Target, a DUF2249 domain-containing protein: MSHNCSHPVISEGVYPFDARGVAKRFRHAAIFGALDALHPGETMRFCNDHDPLPLLSQINGHFGASVRIEYVQRNPGEIVIDFKVLT

Starting binder, a 124-residue nanobody: QVQLVESGGGLVQAGGSLRLSCAASGRSLRDYITGWFRQAPGKEREFVAAIDGSRGSTYYADSVKGRFTISRDNAKNTVYLQMNSLKPEDTAVYYCAAITQYSITLSERDFDYWGQGTQVTVSS

Folding the sequences together gives this model.
């Protein structure tokens, strides 16, 4: 199973979200709206070209323990993070 | 919409300390992520440190962790960069920059507001 957003694999309950294609104006709202739409057990596989440290702080502050954050890939220019909805 | 003015730069010996200030007008910095970039001669501008004005989260480049501390004073609408244990490689023009607190990265290109820069020179 590929964990790379350039080669997405549709797994049960894992949904890719590629921020590189979303205008800066909308990124925060789109990411949070998509996370709110997921049910427990589902995962957003987030992709970006830069390490999104402010986003991780924002997600932790808003969702707390209900969303688990795990880096899948952390290469320069190619960041992949799973946001798993727990509750 | 927000204006940023840096101060506190100067000449200092290696091992010394300086405190940079970034005073803002027009908007409260509590609604911004505010931080510092620096550019040495012949090099690209690089991220140094930033602070989220509302949450207080801080971010540091690896090259400055443990030596530099970013802080804010929301009452004075000012962000500070305390630079300790300065090295010659810290010599650069330091720029204050700000972006809305909803930005998801600290990429230079995402920062909307910039100060004029203040020179820091660290002599050996």
């Amino acid at each position: 199973m590929s964990h790379n957003c350039s080669h997405p694999v549709i797994s049960e309950g894992v949904y890719p979200f590629d921020a590189r294609g979303v205008a800066k104006r909308f990124r925060h709202a789109a990411i949070f709206g998509a996370l709110d739409a997921l049910h427990p057990g589902e995962t957003m596989r987030f992709c970006n070209d830069h390490d999104p440290l402010p986003l991780l702080s924002q997600i932790n502050g808003h969702f707390g323990a209900s969303v688990r954050i795990e880096y899948v890939q952390r290469n320069p220019g190619e960041i992949v993070i799973d946001f798993k909805v727990l509750t | 919409q927000v204006q940023l003015v840096e101060s506190g730069g100067g000449l200092v010996q290696a091992g010394g300390s300086l405190r940079l200030s970034c005073a803002a007008s027009g908007r409260s910095l509590r609604d911004y992520i505010t931080g510092w970039f620096r550019q040495a001669p012949g090099k690209e501008r690089e991220f140094v440190a930033a602070i989220d004005g509302s949450r207080g989260s801080t971010y540091y480049a690896d090259s400055v962790k443990g030596r530099f501390t970013i802080s804010r004073d929301n009452a004075k609408n000012t962000v500070y960069l305390q630079m300790n244990s300065l090295k010659p490689e810290d010599t650069a023009v330091y720029y204050c920059a700000a972006i809305t607190q909803y930005s998801i990265t600290l990429s230079e290109r995402d920062f909307d507001y910039w100060g004029q820069g203040t020179q820091v020179t660290v002599s050996s």

The site spans helical residues around target K24, R27, H28 and I31, a loop from D49 to P52, and a helical stretch from L53 to Q58. The nanobody meets it mainly through CDR3, with help from CDR1 and CDR2. Numbering is sequential along each chain rather than following an antibody scheme. All structures and outcomes here are computed, not measured. Each candidate is compared with the baseline, the best design up to that point.

## Candidate 1: Y59K

Problem: Binder Y59, in CDR2, rests against target L53 and P54. What does Y59K do?

Solution: The candidate is a far poorer predicted binder, with no reliable placement on the target. A flexible, charged lysine probably cannot cover this nonpolar patch as a ring does. The starting design remains the baseline.

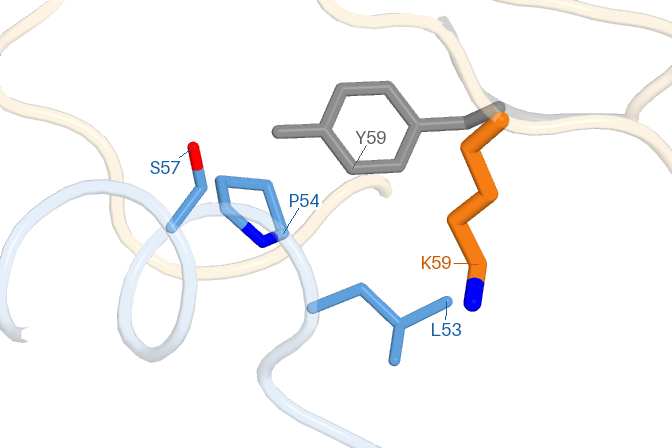
Y59K laid onto the baseline pose near target L53, P54 and S57, with the old side chain gray, the new one orange and target residues blue. In every panel, a dashed line is a polar contact in that particular model; some don't hold up in repeat predictions, and the text doesn't count them.

## Candidate 2: R109L/D112W

Problem: In CDR3, binder R109 grazes target H50, and binder D112 forms a salt bridge with target K24. How does R109L/D112W fare?

Solution: It ranks far lower and is dropped. The model finds no convincing complex. Tryptophan cannot pair with the lysine's charge, which may matter, but the two changes cannot be separated.

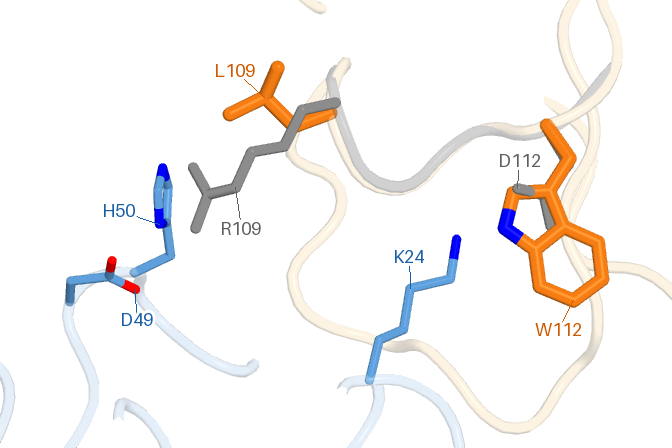
R109L/D112W laid onto the baseline pose, with target K24, D49 and H50.

## Candidate 3: Y59W/S103T

Problem: Binder Y59 covers target L53 and P54, while binder S103 in CDR3 makes a backbone hydrogen bond to target Q58. What comes of Y59W/S103T?

Solution: The pair outperforms the start in silico and becomes the baseline. W59 covers the same patch, and T103 keeps the hydrogen bond while adding contact with target P54. The larger ring, the extra methyl group or both may bury the proline more fully.

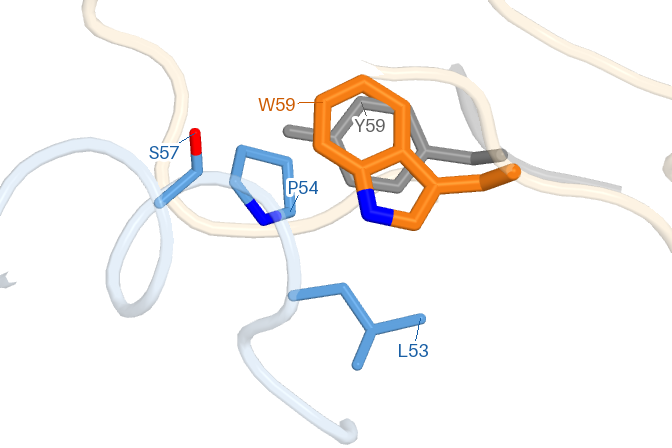
Y59W beside target L53, P54 and S57.

## Candidate 4: Y102G/L106V

Problem: In CDR3, binder Y102 leans on target H28, and binder L106 on target P54. Where does Y102G/L106V rank?

Solution: It ranks far lower, with no dependable pose, and the baseline stays. Glycine removes a side chain and may loosen the loop, while valine has less reach than leucine. Either could be responsible.

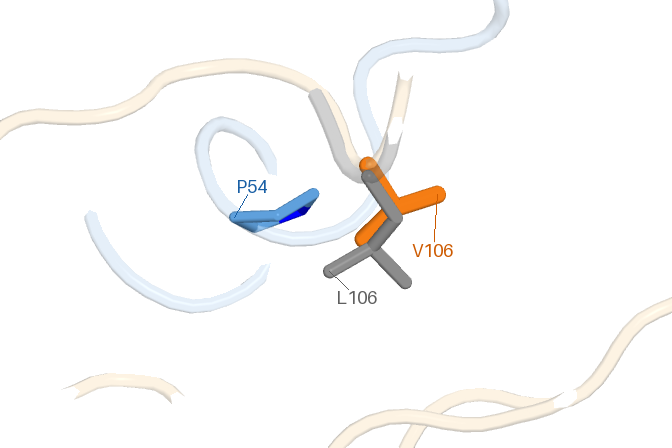
L106V next to target P54.

## Candidate 5: S107A

Problem: Binder S107, in CDR3, sits against target H50. What is the effect of S107A?

Solution: This is a better predicted binder, and the change is carried forward. A107 still touches target H50, and binder R109 gains a hydrogen bond to that histidine. The serine hydroxyl seems unnecessary, and removing it may let the arginine settle into place.

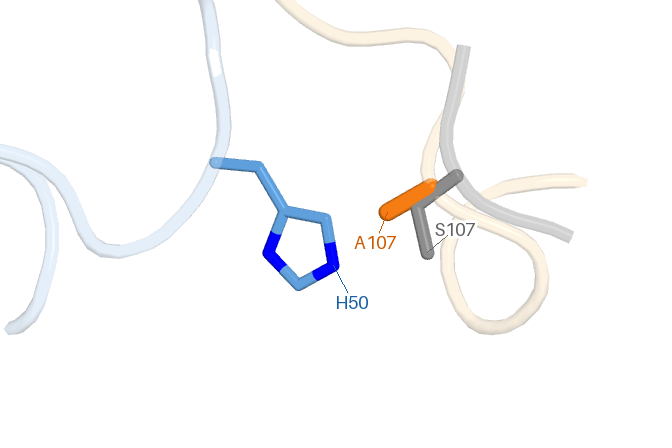
S107A next to target H50.

## Candidate 6: R55I/I104A

Problem: Binder R55, in CDR2, only brushes target S57 and Q58. Binder I104, in CDR3, nestles among target R27, I31 and L55 and makes a backbone-to-backbone hydrogen bond with that leucine. How does R55I/I104A do?

Solution: It underperforms by a wide margin in silico and is set aside. Its position on the target is uncertain. Alanine would leave much of the isoleucine's space empty, a plausible cause, though R55I may contribute.

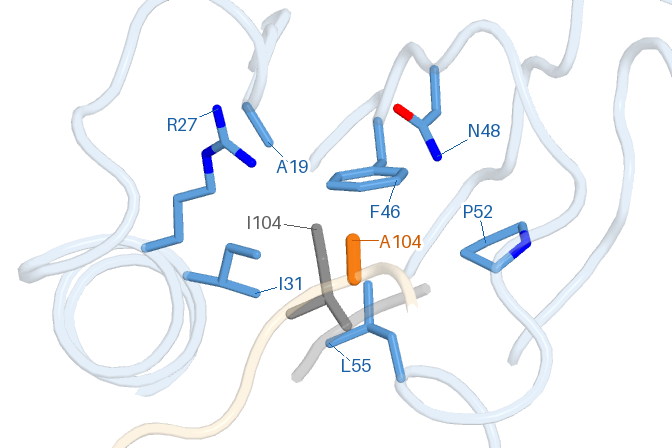
I104A among target A19, R27, I31, F46, N48, P52 and L55.

## Candidate 7: I33A

Problem: Binder I33 reaches from CDR1 to target P54. What happens with I33A?

Solution: The candidate ranks lower, so isoleucine stays. A33 makes no consistent contact with the target. A methyl group appears too short to complete the nonpolar cluster around the proline.

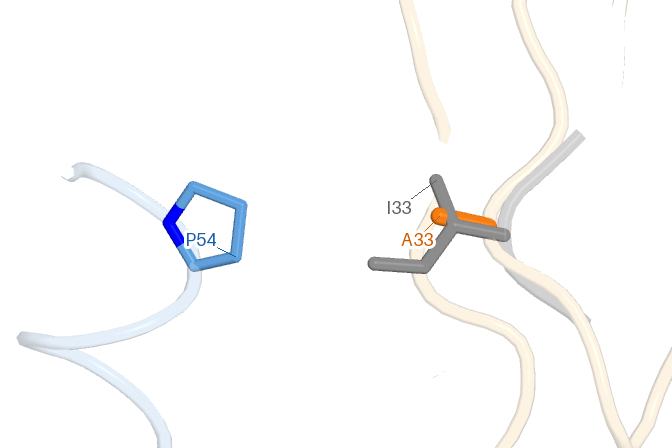
I33A near target P54.

## Candidate 8: T103S/T105S

Problem: Binder T103 touches target P54 and hydrogen-bonds through the backbone to target Q58. Binder T105, also in CDR3, lies against target H50 and P52. What does T103S/T105S do?

Solution: The result is a poorer predicted binder, and both threonines are retained. S103 keeps the hydrogen bond but loses the proline, while S105 only skims target H50, D51 and P54. The missing methyl groups likely loosen the fit, though their shares are unknown.

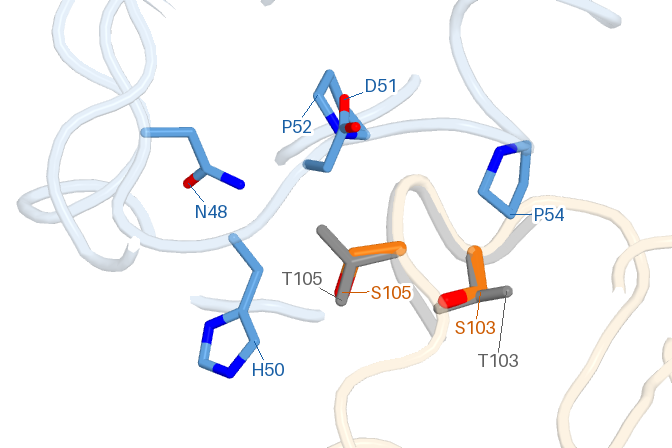
T103S/T105S with target N48, H50, D51, P52 and P54.

## Candidate 9: I104L/T105S

Problem: Binder I104 fits among target R27, I31 and L55, and binder T105 meets target H50 and P52. How does I104L/T105S compare?

Solution: It ranks far below the baseline and is discarded. No trustworthy pose emerges. T105S was part of a milder setback in candidate 8, so suspicion falls on leucine, which matches isoleucine in size but branches differently.

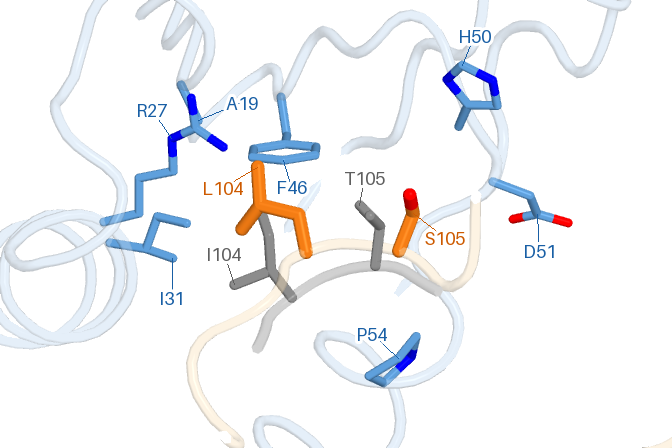
I104L/T105S with target A19, R27, I31, F46, H50, D51 and P54.

## Candidate 10: Y102H/D110M

Problem: Binder Y102 contacts target H28. Binder D110, in CDR3, lies against target K24, makes a backbone hydrogen bond to it, and forms a salt bridge with target R27. What follows from Y102H/D110M?

Solution: The pair is a much poorer predicted binder and is not kept. The model cannot place it with confidence. Methionine removes a negative charge beside basic target residues, a likely cost, although the histidine's effect is unresolved.

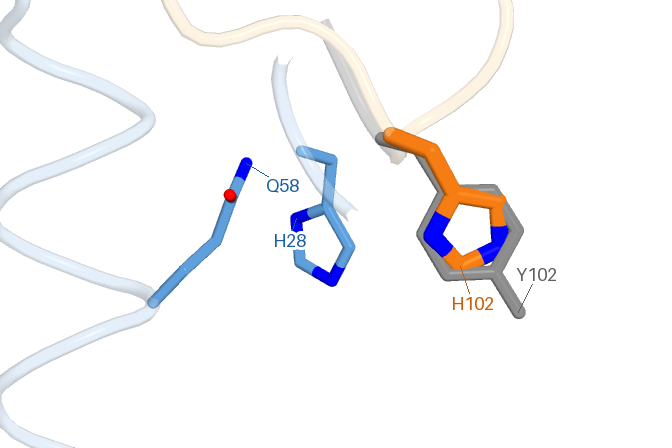
Y102H laid onto the baseline pose, with target H28 and Q58.

## Candidate 11: I104L/L106V

Problem: Binder I104 engages target R27, I31 and L55, while binder L106 rests on target P54. How does I104L/L106V fare?

Solution: In silico it underperforms heavily, without a settled binding mode, and the baseline holds. Each change has appeared in another large drop, but never alone. Side-chain shape seems to matter here, since both replacements are still hydrophobic.

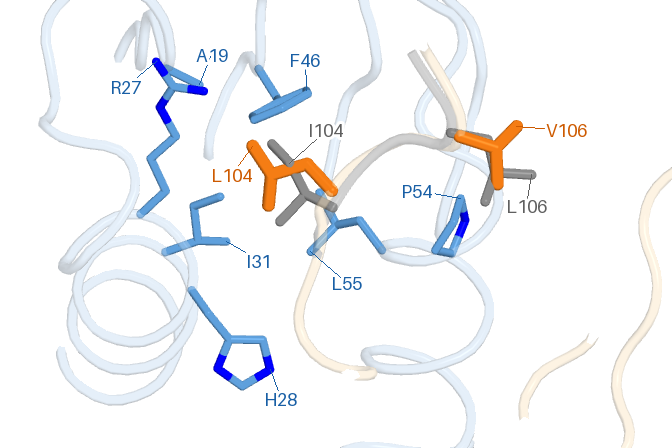
I104L/L106V with target A19, R27, H28, I31, F46, P54 and L55.

## Candidate 12: W59D/A107G

Problem: Binder W59 covers target L53 and P54, and binder A107 touches target H50. Where does W59D/A107G land?

Solution: It ranks far lower, lacks a credible pose and is dropped. Aspartate would bring a charge to the nonpolar patch, echoing the lysine in candidate 1. Glycine may add to the cost by giving up the methyl group against the histidine.

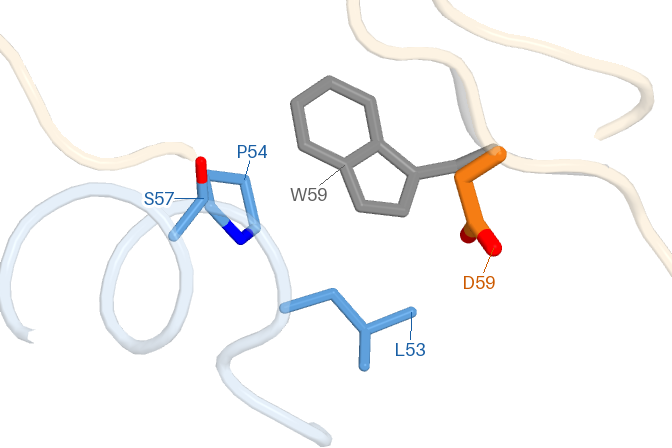
W59D laid onto the baseline pose, with target L53, P54 and S57.

## Candidate 13: R55F/A107G

Problem: Binder R55 lightly touches target S57 and Q58, and binder A107 sits against target H50. What does R55F/A107G do?

Solution: This is a far poorer predicted binder, so neither change is adopted. The modelled complex is unreliable. The arginine's faint contacts do not explain such a drop. Glycine could make CDR3 too flexible, but phenylalanine cannot be ruled out.

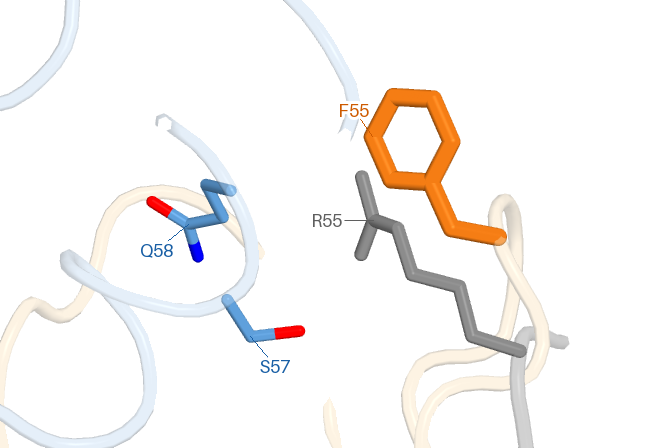
R55F near target S57 and Q58.

## Candidate 14: T105D/R109L

Problem: Binder T105 contacts target H50 and P52. Binder R109 forms a salt bridge with target D49 and a hydrogen bond to H50, while lying near the like charge of target R27. What comes of T105D/R109L?

Solution: The candidate ranks lower, and the baseline is unchanged. D105 keeps contact with target H50 and gains a hydrogen bond to N48, but loses P52 and sits close to the negative D49. L109 has no lasting hold on the target. Repulsion and the lost arginine interactions plausibly outweigh the new bond.

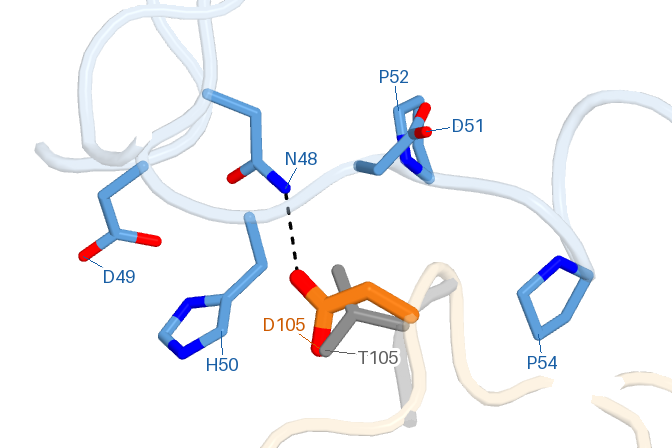
T105D with target N48, D49, H50, D51, P52 and P54.

## Candidate 15: A107V/D112Y

Problem: Binder A107 touches target H50, and binder D112 pairs with the charge of target K24. How does A107V/D112Y do?

Solution: It underperforms in silico and is left behind. V107 still meets the histidine, but Y112 makes no stable target contact. Binder R109 loses its bonds to target D49 and H50 and lies near the like-charged K24. Binder D110 trades its backbone hydrogen bond to that lysine for a salt bridge. Either valine's bulk or the missing aspartate could drive this rearrangement.

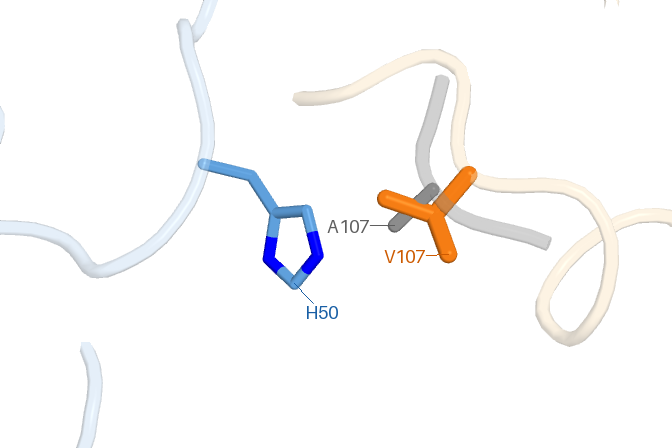
A107V next to target H50.

## Candidate 16: S57I/Y102T

Problem: Binder S57, in CDR2, just grazes the target's own S57, and binder Y102 leans on target H28. What is the effect of S57I/Y102T?

Solution: The pair ranks higher and becomes the baseline. Binder I57 remains in marginal contact with the target serine, and binder T102 still meets target H28. The contacts do not explain the gain, though they suggest that position 102 can do without a ring.

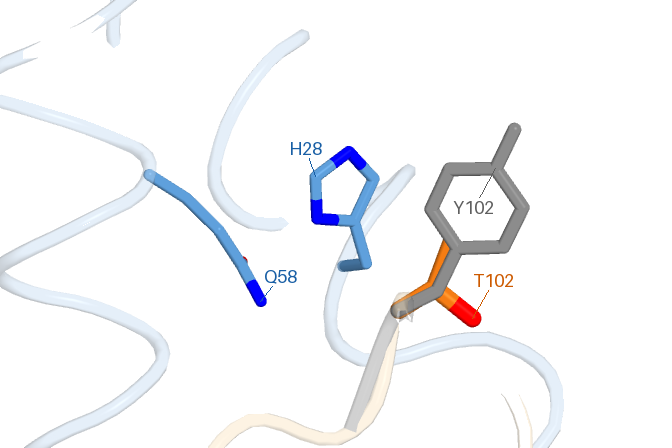
Y102T with target H28 and Q58.

## Candidate 17: T102I/D110A

Problem: Binder T102 rests against target H28, while binder D110 engages target K24 and forms a salt bridge with R27. How does T102I/D110A compare?

Solution: It is a far poorer predicted binder, with no well-defined pose, and is not kept. Losing the aspartate's charge is a plausible cause, as in candidate 10, but position 102 changes in both cases too.

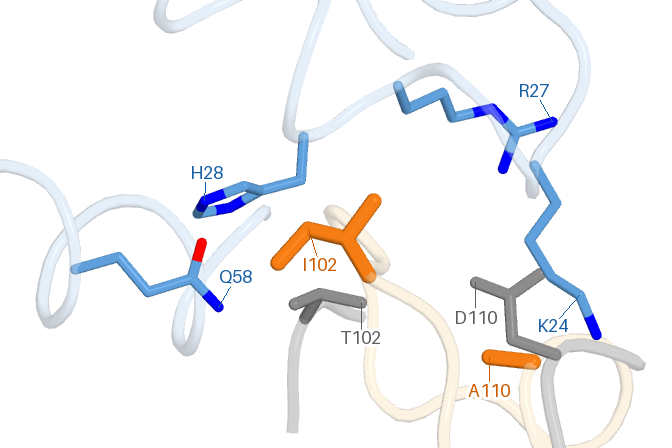
T102I/D110A laid onto the baseline pose, with target K24, R27, H28 and Q58.

## What this target wants

The best design is candidate 16, which carries S57I/Y59W/Y102T/S103T/S107A. It ranks far higher than the start, and its interface is predicted with confidence.

Final sequence: QVQLVESGGGLVQAGGSLRLSCAASGRSLRDYITGWFRQAPGKEREFVAAIDGSRGITWYADSVKGRFTISRDNAKNTVYLQMNSLKPEDTAVYYCAAITQTTITLAERDFDYWGQGTQVTVSS

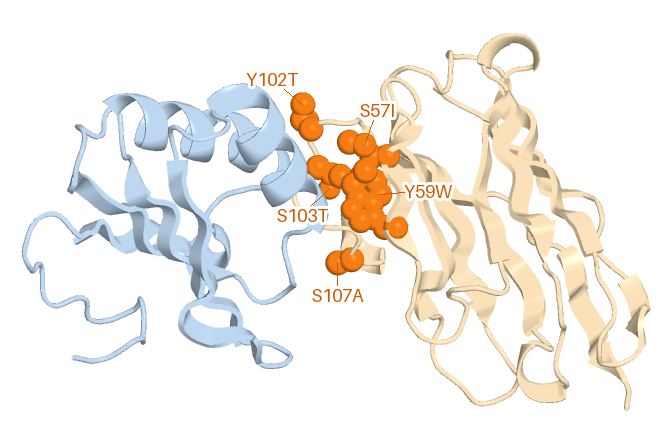
The final complex, with the target pale blue, the binder pale orange and side chains that differ from the start as orange spheres.

The predictions favor nonpolar cover around target L53 and P54, supplied by binder I33, W59, T103 and L106. They also favor isoleucine at binder 104, fitted among target R27, I31 and L55. Backbone hydrogen bonds from binder I104 to target L55, and from binder Q101 and T103 to target Q58, help position CDR3.

Compact side chains suit the target histidines, with binder T105 and A107 against H50 and binder T102 against H28. Around them, the models favor complementary charges: binder R109 with target D49 and H50, binder D110 with target R27 and K24, and binder D112 with target K24.

The clearest things to avoid, each tested alone, are lysine at binder 59 and alanine at binder 33. Evidence from paired changes also argues against aspartate at 59 or 105, serine at 103 or 105, glycine at 102 or 107, valine at 107, and hydrophobic replacements for binder R55, R109, D110 or D112. Even conservative swaps at binder I104 and L106 appear only in designs with much poorer predicted binding.